Shaping a minibinder against a formyltransferase from Anaplasma phagocytophilum

The target is phosphoribosylglycinamide formyltransferase from Anaplasma phagocytophilum, an enzyme of purine biosynthesis, and the chain used here may be only part of the protein. The site centres on a target strand running from L26 to A30, which leads into a loop bearing G31, F32 and M33. One neighbouring helix presents H14, I15, V18 and H22, and another presents E117, H118, Y121, P122, V125 and K126.

Target sequence: MTFVVRRRPLDIEHISTVLREHDVDLVCLAGFMSILPEKFVTDWHHKIINIHPSLLPSFKGLNAQEQAYKAGVKIAGCTLHYVHPELDAGPIIMQAAVPVLREDTAESLASRILAAEHVCYPKGVKLIAQDKIKLCDDGTVQIKMISYYFKRISNKKS

Starting sequence of the 65-residue binder: MSALHFRVDGRRVAVLDADDDDDDDEDDDERDREARRRAREFFRDFRELADENEMLSIDLDRDHR

This is the structural model for those sequences.
């Protein structure tokens, strides 16, 4: 089991109702450990994002920081991605790498990863909100950084 | 369940925190408190991003079916 199993099922219809009543068009998971029902993920297709404390596709599932530590990697990090019915398998939006230091414990590595998450997550949300993220037909995600130059040149013609 | 609802650059975003499960297990209570604390730290980040924000209360104890 890669997620915490709830004793009571999530009332996803009520959650969706509340979110739609507030005109929500992007859902972010923060410390959310329950398995999301597939219906909720498909109802909100490409509108749910999460941050995972590994460099996906490595170390999927729970305790990814401990998995990385025990595997002996020298570079760890976090991944911001769209949520997909397949666990930790949705299109990757952004990643942030951190070094694994010689004196690290599993806990100190996890703390360094968490600090990177706090930079990565808000930055990714801002880019999405600014329409600077393109989810391509091939399932990759591009950041529209170069279009700033072309927009400036094009505005001269208006 | 609590959700931070905010607007940034014309988008309306909801941040869902860790589920509260009414589990009497002492270890689960500590995990739930830590998860809520971590979620609140992300809420702080997102509030700094936001043009406007509010907290939504989503009552998961009711039967809505």

Nothing here is measured in a laboratory: the structures are predictions, and each effect is judged from a model's assessment of the interface. Every mutation is made in the binder, and every mutant is compared with the parent, the best design up to that point.

The first mutation, L56S, replaces a leucine in the binder's third strand that rests against target H22. The model expects binding to rise. The serine makes no lasting contact, and binder H5 also leaves target H22, while binder V8 gains contact with target K126 and binder D9 hydrogen-bonds to target Q130. The benefit may therefore come from the binder settling differently, since the serine offers the target nothing directly. L56S is carried forward into the parent.

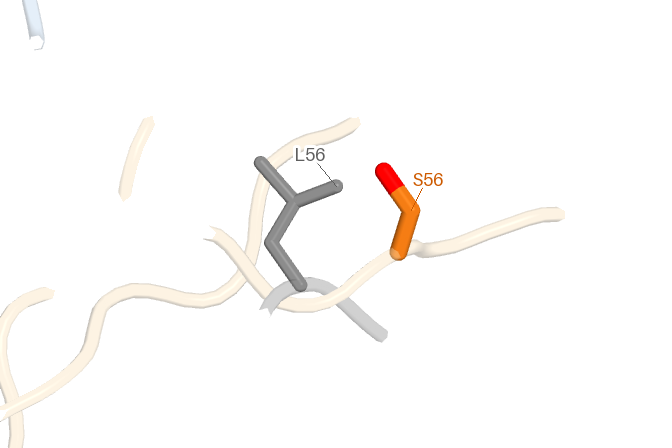
L56S, with the old binder laid onto the new pose, the old side chain gray and the new one orange; target residues, blue in these close-ups, are too distant to be drawn. Only one of the repeated predictions is pictured each time, with dashes for its possible hydrogen bonds; only those that persist from model to model count as bonds in the text.

D23E lengthens a binder loop aspartate that lies against target R7 and forms a salt bridge with it. The mutation registers as probably neutral for predicted affinity. The glutamate keeps the charge but does not hold on to the arginine, which suggests that this loop pairing contributes little. The parent is retained.

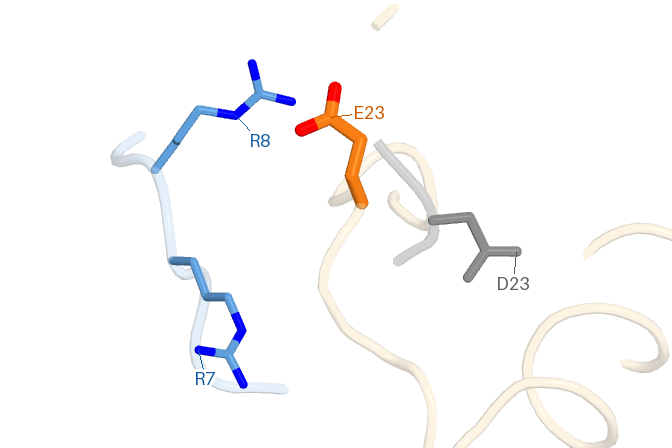
D23E, shown with target R7 and R8.

D63T alters a residue near the binder's C-terminus that has no persistent contact with the target. With it in place, the binder matches the parent in predicted binding. The threonine is equally unengaged. Elsewhere, a salt bridge from binder R12 to target D23 appears and one from binder D22 to target R8 disappears, with no evident net effect.

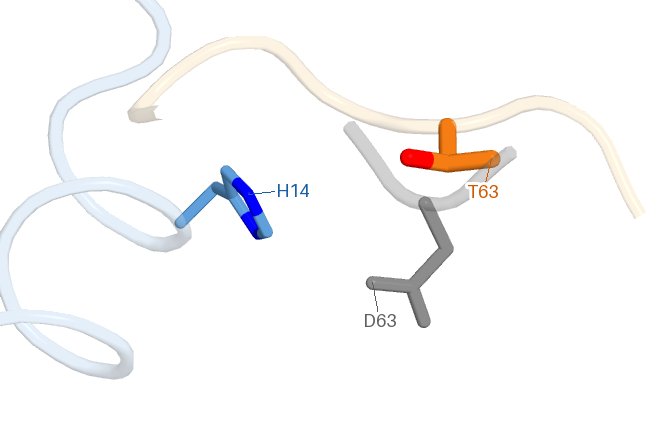
D63T, shown with target H14.

R12Y falls in the binder's second strand, where the arginine touches target D23 and its backbone pairs with that of target D25 and L26. Against the parent, the mutant ranks about equally for computed binding. The tyrosine preserves these contacts and adds a backbone hydrogen bond to target D25. Strand pairing uses main-chain atoms, which probably explains why so different a side chain is tolerated.

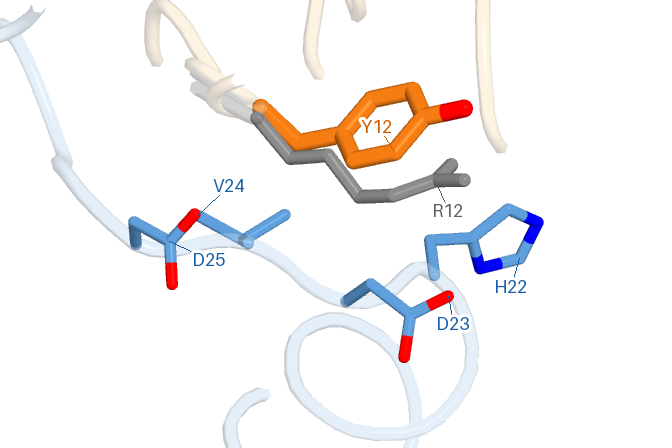
R12Y, shown with target H22, D23, V24 and D25.

D23N removes the charge from the binder aspartate that pairs with target R7. We would expect binding on par with the parent's. The asparagine has no stable partner on the target. Glutamate and asparagine both give up the salt bridge without apparent cost, so it seems dispensable, as ion pairs exposed to water often are.

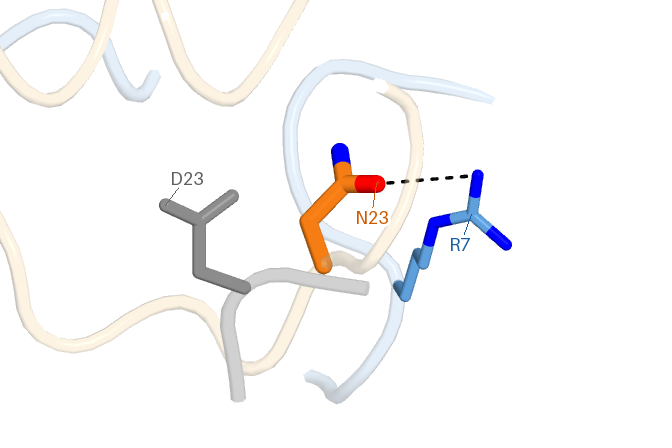
D23N, with the old binder laid onto the new pose, shown with target R7.

D17S changes the loop residue just after the binder's second strand, an aspartate that only grazes target A30 and F32. The model says that it strengthens the interface. The serine also brushes target G31, the backbone of binder A18 now hydrogen-bonds to that glycine, and binder R38 forms a salt bridge with target E117. A smaller, uncharged residue plausibly lets the chain lie closer to this nonpolar stretch and prolong the strand pairing. D17S joins L56S in the parent.

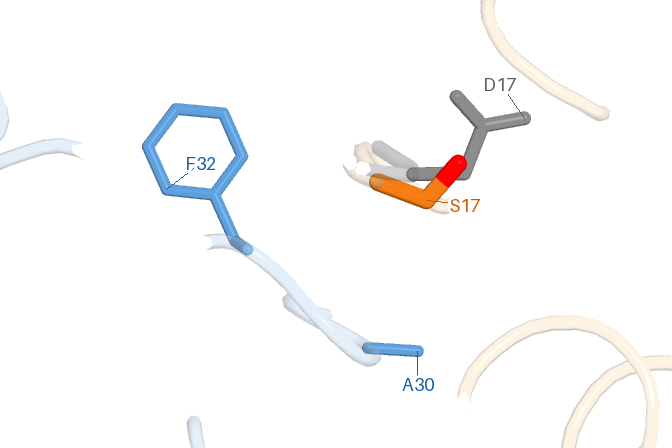
D17S, shown with target A30 and F32.

D19N neutralizes a binder loop aspartate in glancing contact with target R8. Binding is predicted to hold steady. The asparagine loses even that light touch, so the nearby opposite charge was probably adding little.

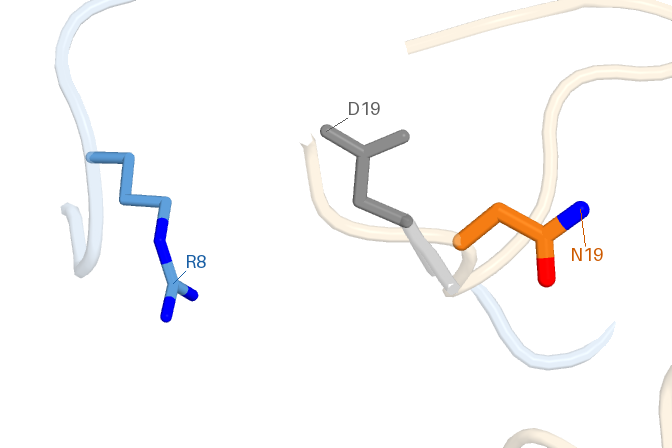
D19N, shown with target R8.

D28L puts a hydrophobic side chain in the binder's acidic loop, where the aspartate makes no regular contact with the target. The prediction points to little change in affinity. The leucine finds no partner either, and a nonpolar group presumably helps only where it has a surface to cover.

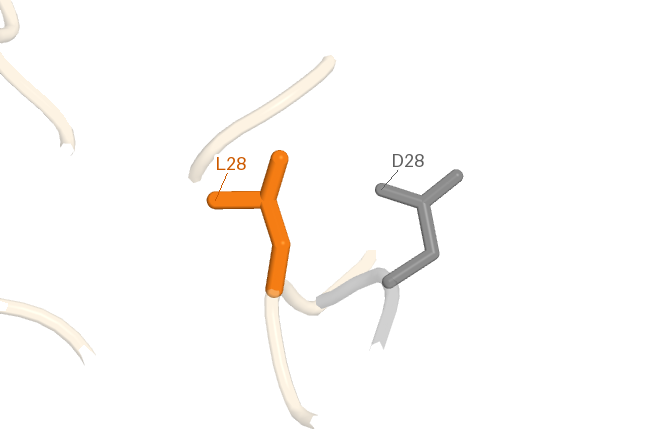
D28L, with no target residue near enough to be drawn.

L60H replaces a leucine just beyond the binder's third strand, which nestles against target I15 and V18 while its backbone hydrogen-bonds to target H14. This mutant falls far short of the parent in predicted binding. The histidine keeps none of those contacts, and across the interface binder V8 and R11 lose some of theirs. A polar ring appears to be a poor substitute for leucine on this aliphatic patch, and the mutation is discarded.

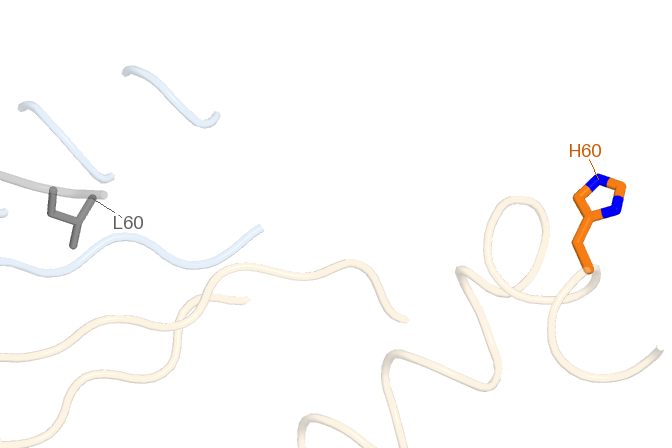
L60H, with the old binder laid onto the new pose and no target residue near enough to be drawn.

D32E lengthens an aspartate in the binder's helix that does not engage the target. The mutant ranks level with the parent for modelled binding. The glutamate also stays free, and although the backbone hydrogen bond from binder L60 to target H14 is lost, this does not show in the outcome.

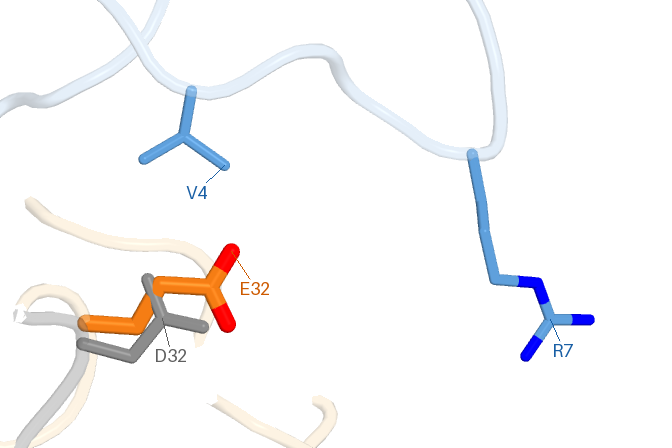
D32E, shown with target V4 and R7.

D59Y introduces an aromatic ring in the binder's third strand, where the aspartate only skims target V18. Binding is expected to be comparable to the parent's. The tyrosine skims the same residue and does no more, probably because this position points away from the patch that binder L60 covers.

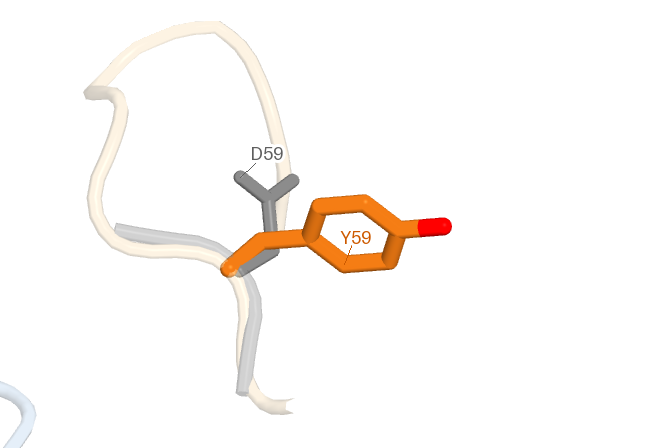
D59Y, with no target residue near enough to be drawn.

A14V enlarges an alanine in the binder's second strand that touches target V24 and pairs through its backbone with target L26 and C28. In the model, the interface is about as strong as before. The valine keeps these contacts and reaches target L19, but binder V15 loses touch with target C28 and binder R11 loosens. The gains and losses may simply cancel.

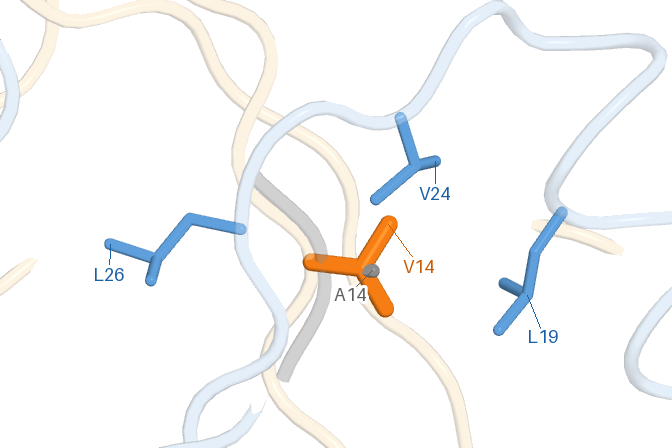
A14V, shown with target L19, V24 and L26.

L49V shortens a leucine in the binder's helix that lies across target P122, V125 and K126. The model anticipates no real change in binding. The valine reaches only P122, but binder D45 and F46 pick up contacts with target P122 and V125 respectively. Neighbours along the helix seem able to make up for the smaller side chain.

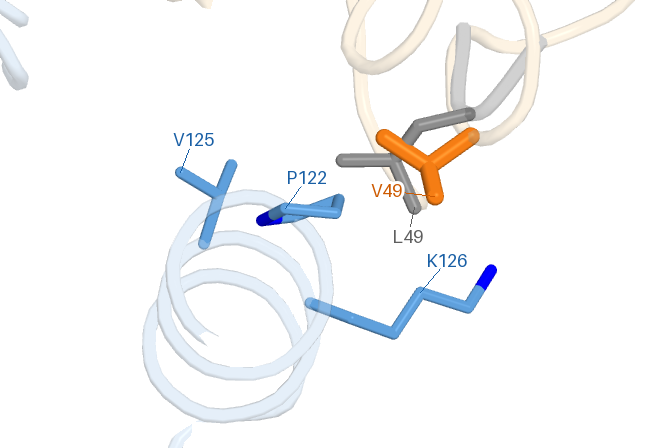
L49V, shown with target P122, V125 and K126.

D61K reverses the charge of a binder loop residue whose backbone hydrogen-bonds to target H14. The mutation appears neutral for computed affinity. The lysine makes the same bond, consistent with an interaction that does not depend on the side chain.

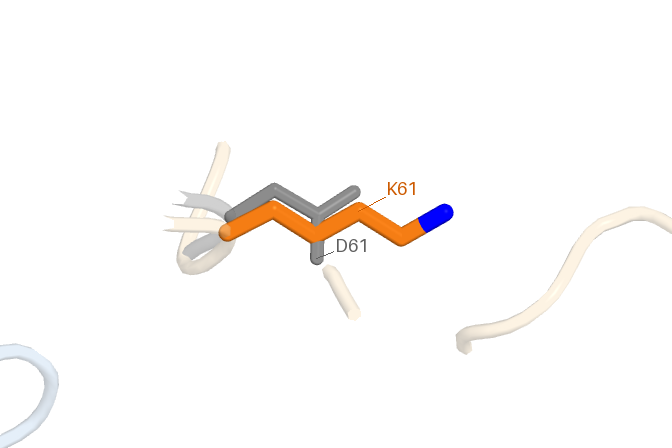
D61K, with no target residue near enough to be drawn.

R11E reverses a charge in the binder's second strand. The arginine forms salt bridges with target D25 and D131, hydrogen-bonds to the backbone of target I128, and lies against D25, I128 and A129. With the mutation in place, the binder is predicted to perform much like the parent. The glutamate retains only the A129 contact and sits close to the like charge of target D25. The contacts do not explain why this costs so little.

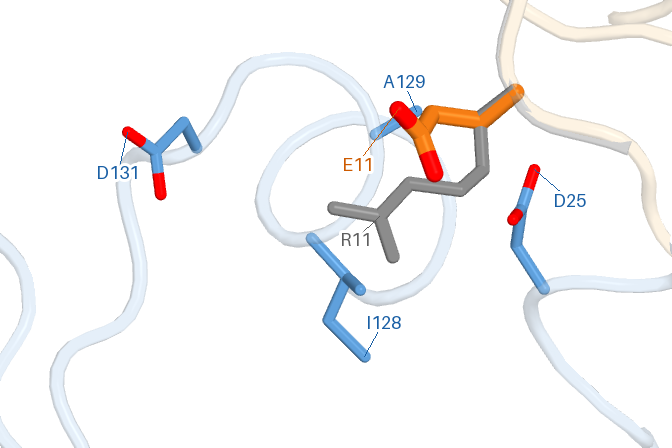
R11E, shown with target D25, I128, A129 and D131.

F42R replaces a phenylalanine in the binder's helix that sits among target A30, E117, H118 and Y121. The mutant ranks far below the parent for predicted binding. The arginine forms a salt bridge with target E117 and touches I51 and Y121, but gives up A30 and H118, and the backbone bond between binder A18 and target G31 is lost. The new ion pair probably cannot repay the loss of an aromatic ring and the cost of partly burying a charge. The parent keeps F42.

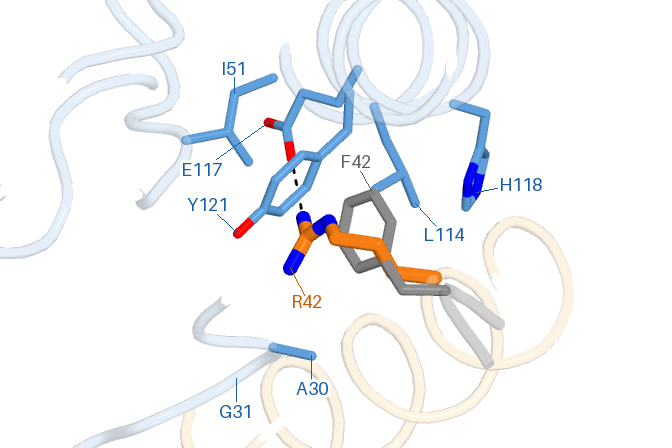
F42R, shown with target A30, G31, I51, L114, E117, H118 and Y121.

L16V shortens a leucine in the binder's second strand that contacts target V27, L29, F32 and F40 and pairs through its backbone with target C28 and A30. We would expect weaker binding than the parent's. The valine preserves that pairing and still touches V27 and F32, but no longer reaches L29 or F40, and binder A18 loses its bond to target G31. Valine suits strands well, so the likely fault is that it underfills this hydrophobic pocket. It is not adopted.

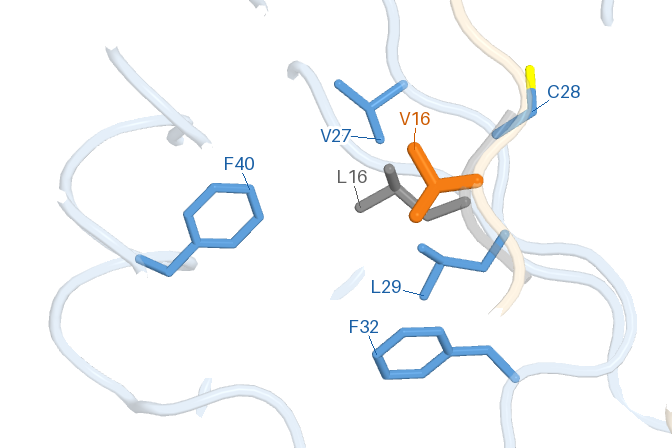
L16V, shown with target V27, C28, L29, F32 and F40.

I58Q places a polar amide in the binder's third strand, where the isoleucine leans on target H22. The model says that it greatly weakens the interface. The glutamine has no firm contact, and the distant salt bridges from binder D9 to target K126 and from binder R11 to target D25 are lost. The isoleucine's own contact seems too modest to explain so large an effect, so it may also help hold this strand in position. The parent keeps I58.

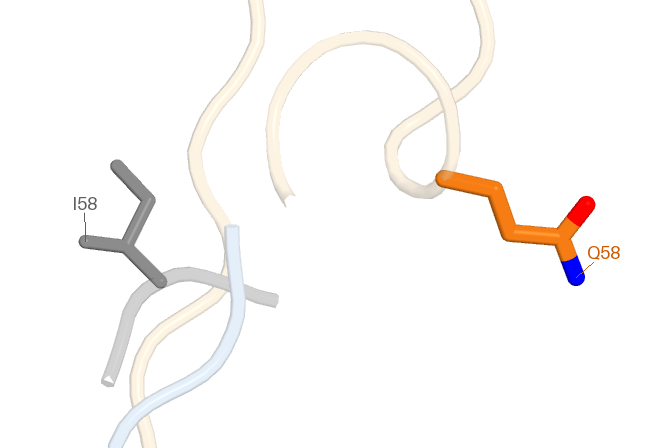
I58Q, with the old binder laid onto the new pose and no target residue near enough to be drawn.

R31A trims an arginine in the binder's helix that rests on target M33. Predicted binding stays about where it was. The alanine only brushes the methionine, suggesting that the longer side chain adds little at this edge of the site.

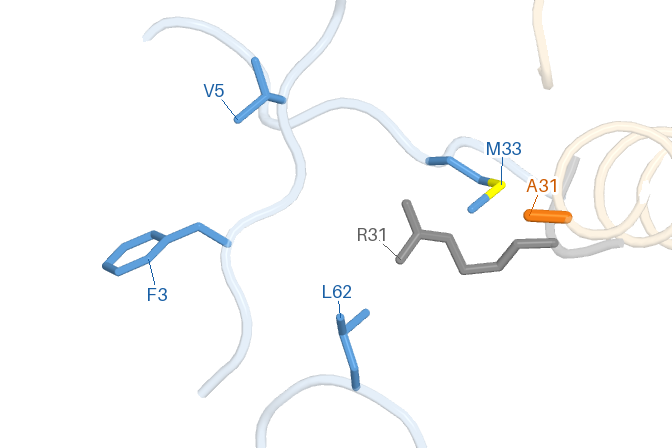
R31A, shown with target F3, V5, M33 and L62.

The best design overall is L56S/D17S. It ranks far above the starting design for predicted binding, and the model is confident in its interface.

Final sequence: MSALHFRVDGRRVAVLSADDDDDDDEDDDERDREARRRAREFFRDFRELADENEMSSIDLDRDHR

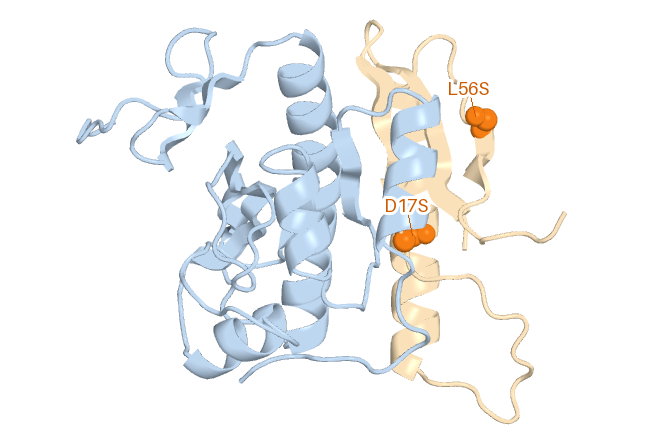
The whole final complex, with the target pale blue, the binder pale orange and the side chains changed by L56S/D17S as orange spheres.

For this target, the predictions favor a binder that pairs a strand, here residues 12 to 16, with the target backbone from D25 to A30 and surrounds it with well-fitted nonpolar side chains. Binder position 16 prefers the reach of leucine, extending to target L29 and F40. Position 42 prefers an aromatic ring among target A30, H118 and Y121, while positions 58 and 60 prefer aliphatic residues against the target helix bearing I15, V18 and H22. Each of these preferences rests on a single substitution. Serine is favored over aspartate at binder position 17, beside target G31, and over leucine at position 56, where the benefit seems indirect.

The changes to avoid, according to the model, are polar or charged residues at binder positions 42, 58 and 60, and a shorter side chain at 16. The substitutions tried at 12, 14 and 49 are tolerated, as are those of the charged residues around the rim, so these positions offer freedom but no predicted gain in affinity.